# Side-chain swaps in a nanobody against the BON domain of DR_0888

The nanobody covers the exposed face of a helix rich in glycine and alanine, along with the edge of a neighbouring strand, on the BON domain of DR_0888, an uncharacterized protein from Deinococcus radiodurans. All structures and binding outcomes here are computer predictions, not measurements.

Target sequence: FGKSTADRVKDAFKANPVLAPLGLEVQESRGTVKVTGEVARQSQIGLINAVAGGINGVKNIDVSGVTVLQ

Starting nanobody: EVQLLESGGGEVQPGGSLRLSCAASGFTVSTSQLSWYRQAPGKQREWVSTISPDGITYYAESVKGRFTISRDNAKNTLYLQMSSLRAEDTAVYYCAKLQTRGGTINGTGGLYWGQGTLVTVKP

Structure prediction before any mutation:
Amino acid sequence: FGKSTADRVKDAFKANPVLAPLGLEVQESRGTVKVTGEVARQSQIGLINAVAGGINGVKNIDVSGVTVLQ
Amino acid sequence: EVQLLESGGGEVQPGGSLRLSCAASGFTVSTSQLSWYRQAPGKQREWVSTISPDGITYYAESVKGRFTISRDNAKNTLYLQMSSLRAEDTAVYYCAKLQTRGGTINGTGGLYWGQGTLVTVKP
């Protein structure tokens, strides 16, 4: 009930000033959250993991679809 | 294996300060991504701050300017220095380590959690 896990992750990204402008896409299946998109630096992939991983219901975060812009 | 033990919580007046500690074992703090989270009663868990392996720090907007994440590599300990505390900062605070598969964060992973330490900001 209420917001889905994917929606709560999306909301957390939107509330984060570093992540909000990146337009990251989020999908969730069975507790795994997959994030796709582009970031400016490697530490932002870590931030995606931290922000998404802290959301209740998230068991794993898959960031293999996130690339660091050159 | 990986263990995280938070301490330093307690009661404090508004405007006060506390330093939380997270003693780590089973891994090296200086090469890990570590974060602080908090959960107030009846609320969802909230990300607070992250320090990356290379020392880059990030903060939730609600704590920026008031909280500082740091680490002491010799003591293998993560810290959260909290100042200008407000009633809305009352929560159980958790430290967490990013679980990496094969030593990299570019794949699928999760978090290892501590058990938490209670911070209460009283009127």

Numbering is sequential along each chain and follows no antibody scheme. At the start, the binder's Gln33 in CDR1 and its framework residues Tyr37, Arg45, Trp47 and Trp113 line the target helix from Gly46 to Gly54. In CDR2, Ile56 and Tyr58 meet target Ser43, while CDR3 reaches from the helix to the target strand at Asn60 to Asp62. Each design is made from, and compared with, the best one so far, called the baseline. Swapped residues always belong to the binder.

## T108E

Thr108 in CDR3 rests against target Asn60 and Asp62. With glutamate here, the design ranks worse and is dropped. Glu108 makes a backbone hydrogen bond with target Ile61 but loses the threonine's packing. A long, charged side chain probably fits this strand surface less well than a compact, neutral one.

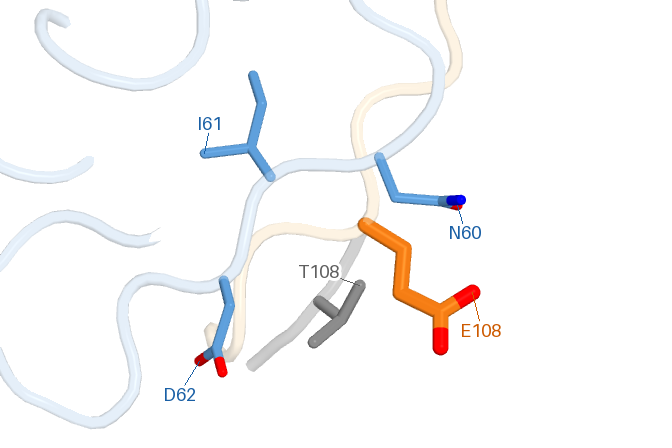
T108E beside target Asn60, Ile61 and Asp62, with the old side chain in gray, the new one in orange and target residues in blue. Each close-up shows one of several predicted models, with close polar atoms joined by dashes; the text counts only contacts that most of the models share.

## G107K

Gly107 in CDR3 only grazes target Ile61 to Ser64. Lysine is predicted to weaken binding, so glycine stays. Lys107 lies against target Asp62 and bonds to its backbone, but binder Arg45 loses its hydrogen bond to target Gly54. Making room for a side chain may disturb contacts elsewhere.

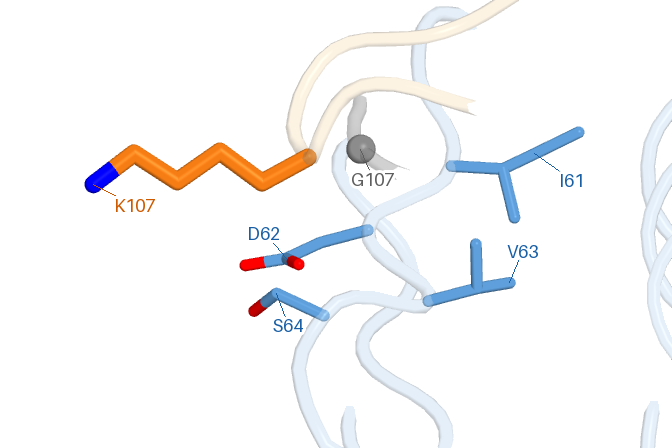
G107K with target Ile61, Asp62, Val63 and Ser64.

## I56T

Ile56 in CDR2 leans on target Ser43. Threonine leaves computed binding about level, and the baseline stands. Thr56 keeps the contact, and binder Ser52 joins it there, suggesting that this polar spot does not need the larger hydrophobic group.

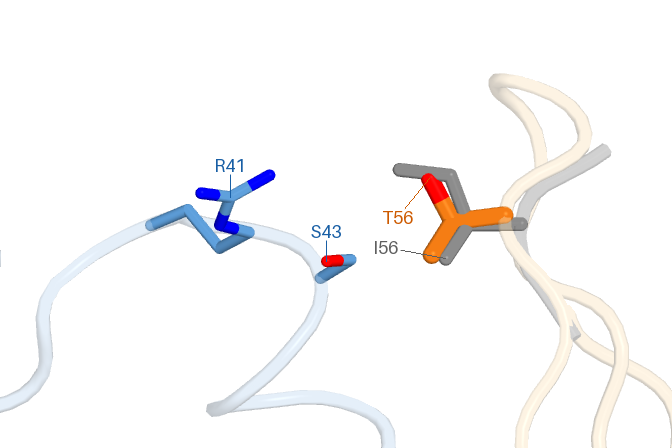
I56T near target Arg41 and Ser43.

## N106K, G109Q and L111Y

In CDR3, Asn106 hydrogen-bonds to target Gln42, Gly109 pairs with the backbone of target Ile61, and Leu111 covers target Gly53. The predicted effect of the three swaps is negative, and none is kept.

The pose shifts: Lys106 moves to target Lys59, Gln109 has no stable partner, and Tyr111 stays on target Gly53 while bonding to the backbone of target Asn49. Losing the strand pairing may contribute, but no single swap can be blamed.

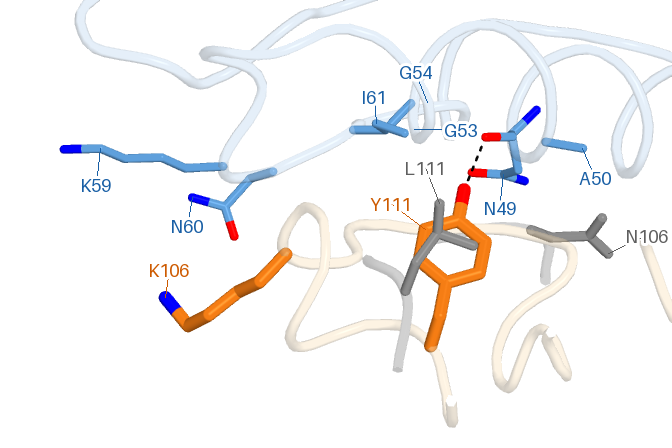
L111Y and N106K among target residues including Asn49, Gly53 and Lys59.

## T50E

Thr50 in CDR2 lightly brushes target Leu47 and Ala50. Computed binding goes down sharply with glutamate, which is discarded. The model finds no reliable placement for this binder, so new contacts cannot be described. A plausible cause is the cost of burying a charge against a nonpolar patch.

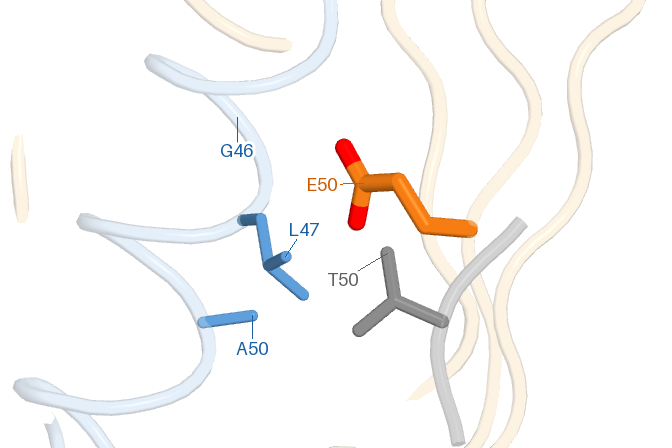
T50E with target Gly46, Leu47 and Ala50.

## T108K

Thr108, still against target Asn60 and Asp62, now becomes lysine. The design ranks far worse, leaving the baseline in place. Lys108 makes a backbone hydrogen bond with target Lys59 and no salt bridge to target Asp62. Since both charges do poorly, length or charge of either sign seems a likelier problem than repulsion from the aspartate alone.

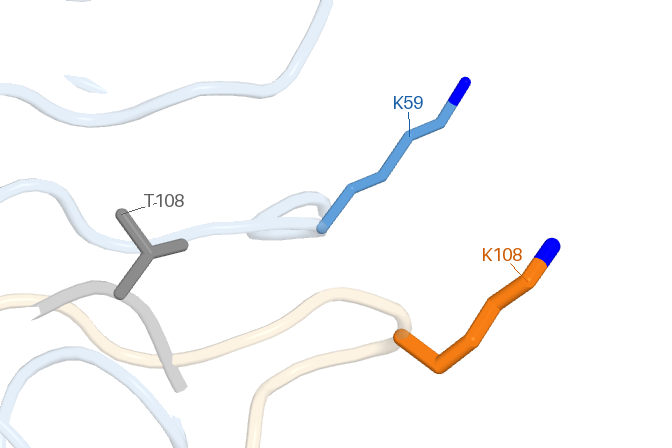
T108K near target Lys59, with the old binder laid onto the new pose.

## L111N

Leu111, late in CDR3, sits over target Gly53. With asparagine, the design ranks slightly better and becomes the baseline. Asn111 holds no steady contact, but the pose shifts. Binder Gln99 bonds through its backbone to target Asn49, binder Ile105 reaches target Ile61, and binder Thr108 leaves the strand. The small gain may come from this rearrangement of the loop.

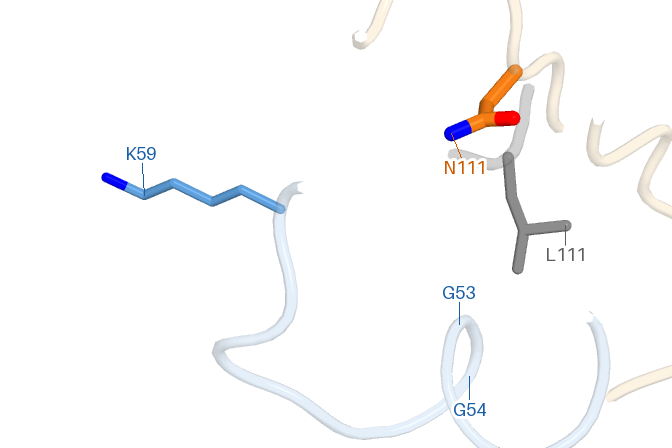
L111N with target Gly53, Gly54 and Lys59.

## Y58N, L98Y and Q99H

Tyr58 in CDR2 touches target Val18, Ser43 and Leu47 and hydrogen-bonds to the serine. In CDR3, Leu98 meets target Gly53, and the Gln99 backbone bonds to target Asn49. Together the swaps leave the ranking about the same and are not adopted.

In a shifted pose, Asn58 keeps only target Leu47 and His99 disengages, while Tyr98 bonds to target Asn49 and touches target Ile61. Gains and losses may cancel.

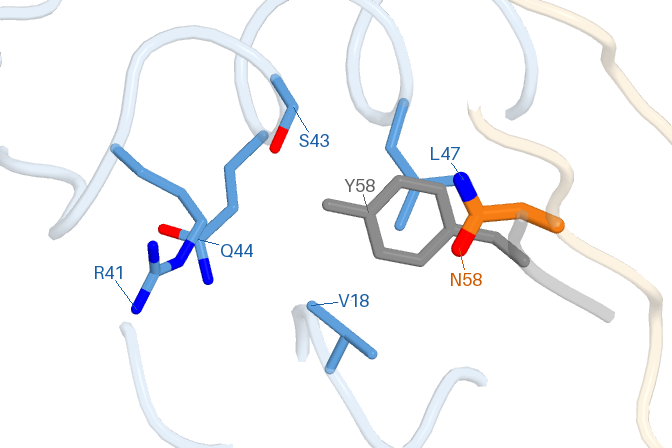
Y58N among target residues including Val18, Ser43 and Leu47.

## Y58F

This swap removes the hydroxyl from Tyr58, which bonds to target Ser43 and also touches target Val18 and Leu47. By the model, the design is less likely to bind, so tyrosine remains. Phe58 keeps the packing without the hydrogen bond, and the pose shifts, bringing binder Arg101 to the target strand. The cost may reflect this CDR3 rearrangement as much as the missing bond.

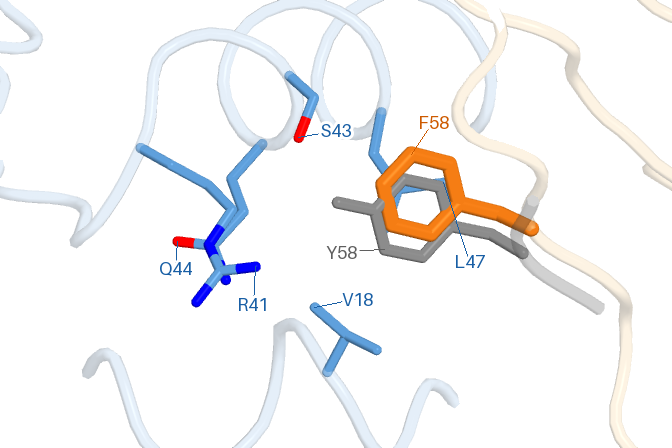
Y58F with target Val18, Ser43, Leu47 and their neighbours.

## T108I

In this baseline, Thr108 has no lasting contact with the target. The predicted effect of isoleucine is neutral, and it is not kept. Ile108 is likewise out of contact, which probably explains why the swap matters so little.

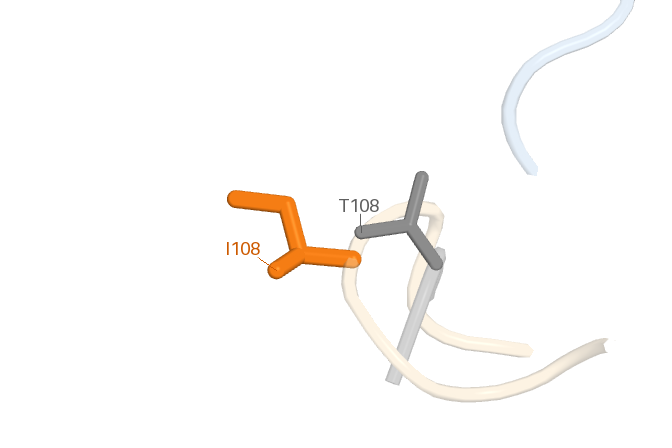
T108I, with no target residue close enough to be drawn.

## I56Y

Ile56 now only skims target Arg41 and Ser43. Tyrosine ranks about the same, so the baseline holds. Tyr56 lies against both residues and hydrogen-bonds to the arginine. The added contacts bring no predicted gain, perhaps because this polar spot is equally well served by water.

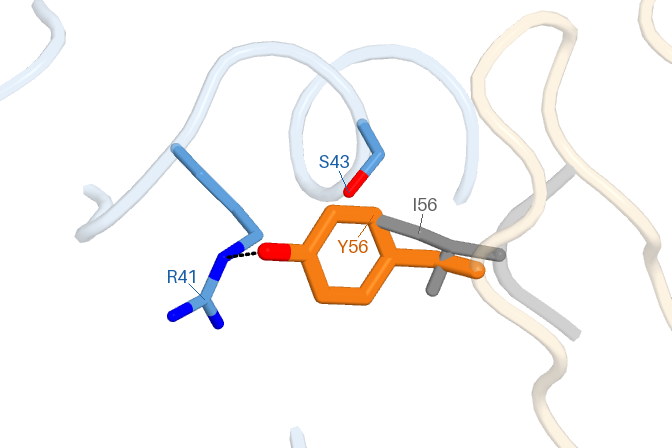
I56Y beside target Arg41 and Ser43.

## N106S

Asn106 is now at the fringe of target Lys59 and Asn60. Computed binding hardly moves with serine, which is not carried forward. Ser106 hydrogen-bonds to target Asn60, but binder Gln99 and Ile105 lose their contacts with target Asn49 and Ile61, in what looks like an even trade.

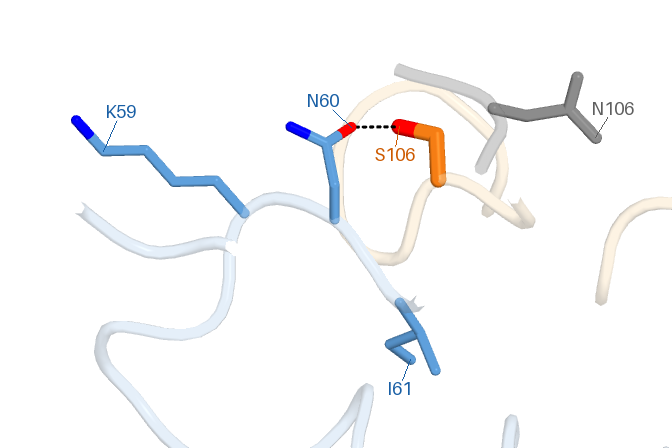
N106S with target Lys59, Asn60 and Ile61.

## S35M

Ser35 in CDR1 scarcely reaches target Ala50. Methionine is predicted neither to strengthen nor to weaken binding, and serine stays. Met35 settles against the alanine as the pose shifts, and binder Ile105 moves from the target strand toward the helix. The extra bulk seems to be accommodated without benefit.

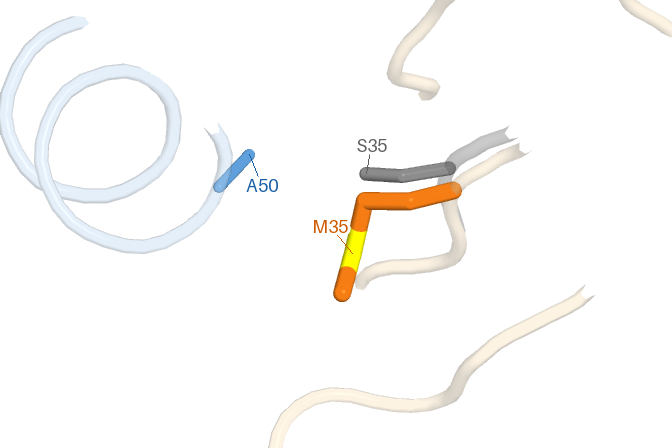
S35M next to target Ala50.

## T100L

Thr100 in CDR3 rests on target Gly46. With leucine, the ranking is essentially unchanged, as is the baseline. Leu100 touches target Ile45 and Asn49 instead, while binder Ile105 loses target Ile61. More hydrophobic surface at this position is apparently not enough to help.

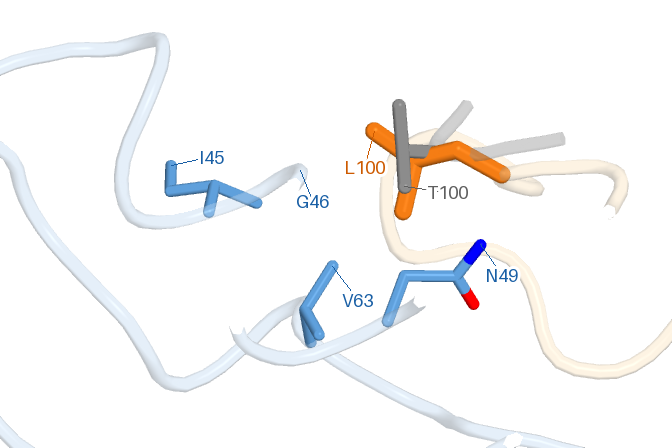
T100L with target Ile45, Gly46, Asn49 and Val63.

## L98Q

Leu98 in CDR3 lies over target Gly53. Glutamine leaves the design about as likely to bind, by the model, and is not retained. Gln98 contacts target Ala50, one helical turn away, suggesting that the position accepts a polar side chain of similar size.

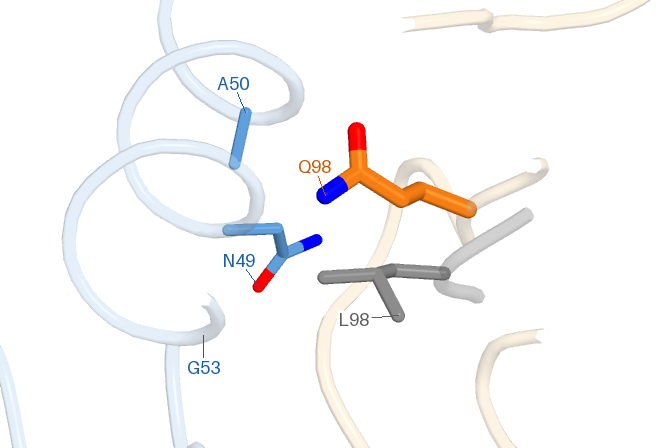
L98Q with target Asn49, Ala50 and Gly53.

## T100P

Thr100, on target Gly46, now becomes proline. This swap is predicted to strengthen binding and joins L111N in the baseline. Pro100 fits against target Asn49 and Val63. Nearby, the backbone of binder Leu98 bonds to target Asn49, and binder Arg101 pairs with the backbone of target Ile61.

Proline's ring restricts the backbone. Because leucine makes no difference here, the gain more likely comes from shaping the loop than from hydrophobicity.

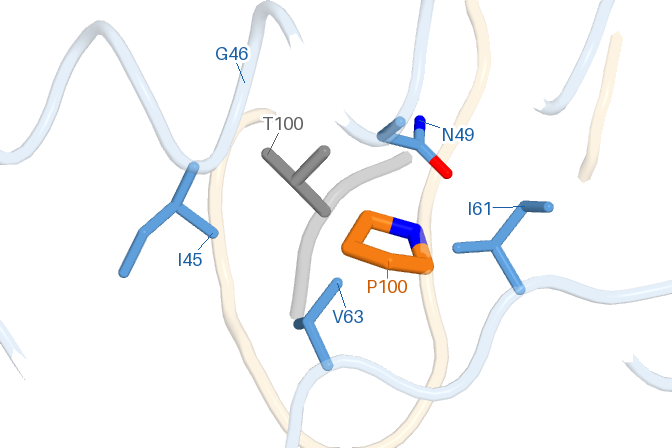
T100P among target residues including Asn49, Ile61 and Val63.

## Y58F on the T100P baseline

Tyr58 still touches target Val18, Ser43 and Leu47 and bonds to the serine. This time phenylalanine leaves computed binding about level, and the baseline keeps tyrosine. Phe58 again preserves the packing and loses the bond, but the pose holds. The hydroxyl's value therefore seems to depend on context, possibly mattering less once proline constrains CDR3.

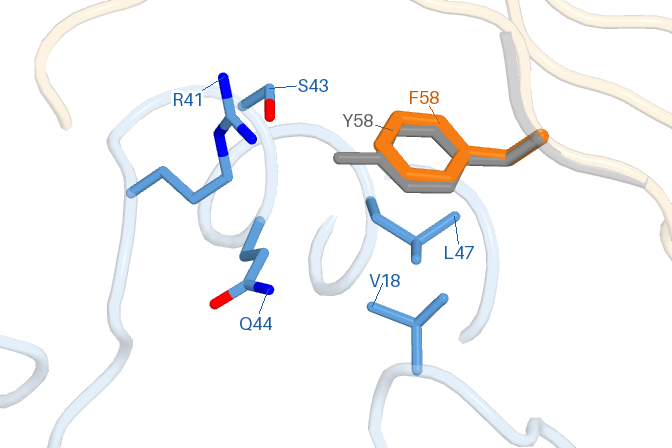
Y58F beside target residues including Val18, Ser43 and Leu47.

## T108I, G109S and G110R

None of the CDR3 residues Thr108, Gly109 and Gly110 is in steady contact with the target in this baseline. With all three swapped, computed binding goes up slightly, and the design becomes the baseline.

The pose shifts and the segment lies along the target strand. Ile108 rests on target Asn60 and Asp62, Ser109 pairs with the backbone of target Ile61, and Arg110 hydrogen-bonds to target Asn60. Replacing two flexible glycines may favor an extended shape. T108I alone is neutral on an earlier baseline, but the contributions here cannot be separated.

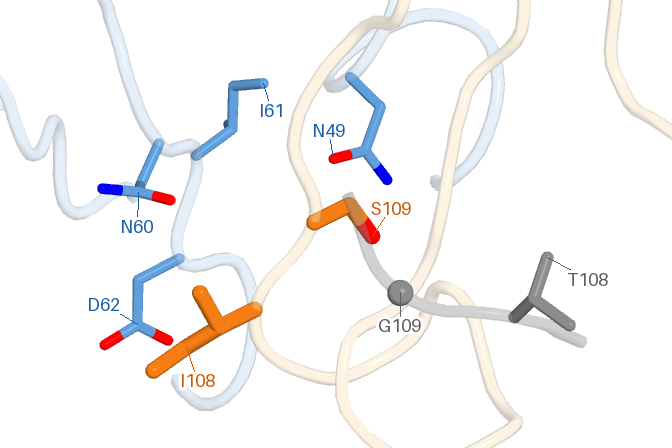
G109S and T108I with target Asn49, Asn60, Ile61 and Asp62, with the old binder laid onto the new pose.

## Q33H, N106L and I108S

Gln33 in CDR1 touches target Gly46 and bonds to its backbone. In CDR3, Asn106 bonds to target Gln42 and Ser64, and Ile108 covers target Asn60 and Asp62. The design with all three swaps ranks worse and is set aside.

In a shifted pose, His33 still touches the glycine but makes no hydrogen bond, while Leu106 and Ser108 lose steady contact. Any of these losses could account for the decline.

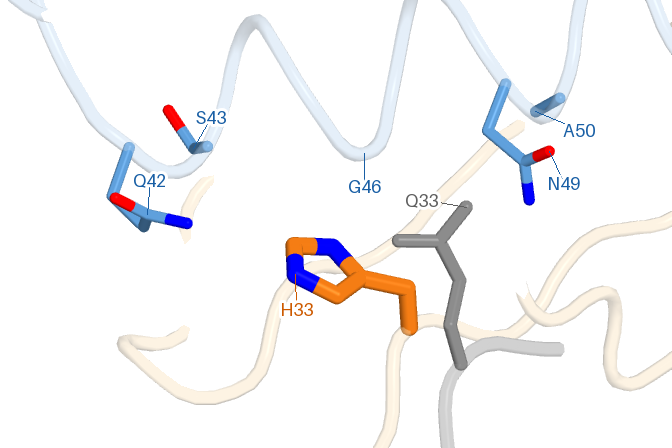
Q33H with target Gln42, Ser43, Gly46, Asn49 and Ala50.

## T100P, T108I, G109S, G110R and L111N together

The best design overall carries these five CDR3 swaps. It ranks far better than the starting nanobody, and its interface is predicted with confidence.

Final sequence: EVQLLESGGGEVQPGGSLRLSCAASGFTVSTSQLSWYRQAPGKQREWVSTISPDGITYYAESVKGRFTISRDNAKNTLYLQMSSLRAEDTAVYYCAKLQPRGGTINGISRNYWGQGTLVTVKP

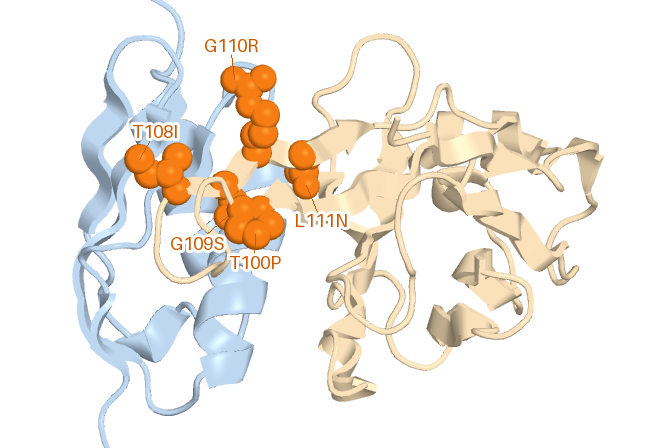
The whole final complex, with the target in pale blue, the binder in pale orange and side chains that differ from the start as orange spheres.

## What the target wants from a binder

On the target helix, the predictions favor large side chains over its small residues, with hydrogen bonds to its accessible backbone. The binder's Trp47 covers target Leu47, Ala50 and Val51, and its Gln33, Tyr37 and Arg45 bond to target Gly46, Ala50 and Gly54, respectively. None of these four is swapped alone, so their roles are inferred from the structures. A small, neutral threonine is favored over glutamate at binder position 50. Tyrosine is the safer choice at 58, while 35, 56 and 98 tolerate the alternatives tried.

Along the target strand, the predictions favor a CDR3 that pairs backbone to backbone. The binder's Asn106, Gly107 and Ser109 do so with target Ser64, Val63 and Ile61. They are supported by hydrophobic Ile105, neutral, branched Ile108 and hydrogen-bonding Arg110. Proline at binder position 100 helps, probably through loop shape. Asparagine at 111 helps slightly and bonds to the backbone of target Gly53 in the final pose.

The predictions disfavor glutamate at binder position 50, lysine at 107, and either glutamate or lysine at 108. Added contacts alone often leave computed binding unchanged, so each swap is best judged by what happens across the whole interface.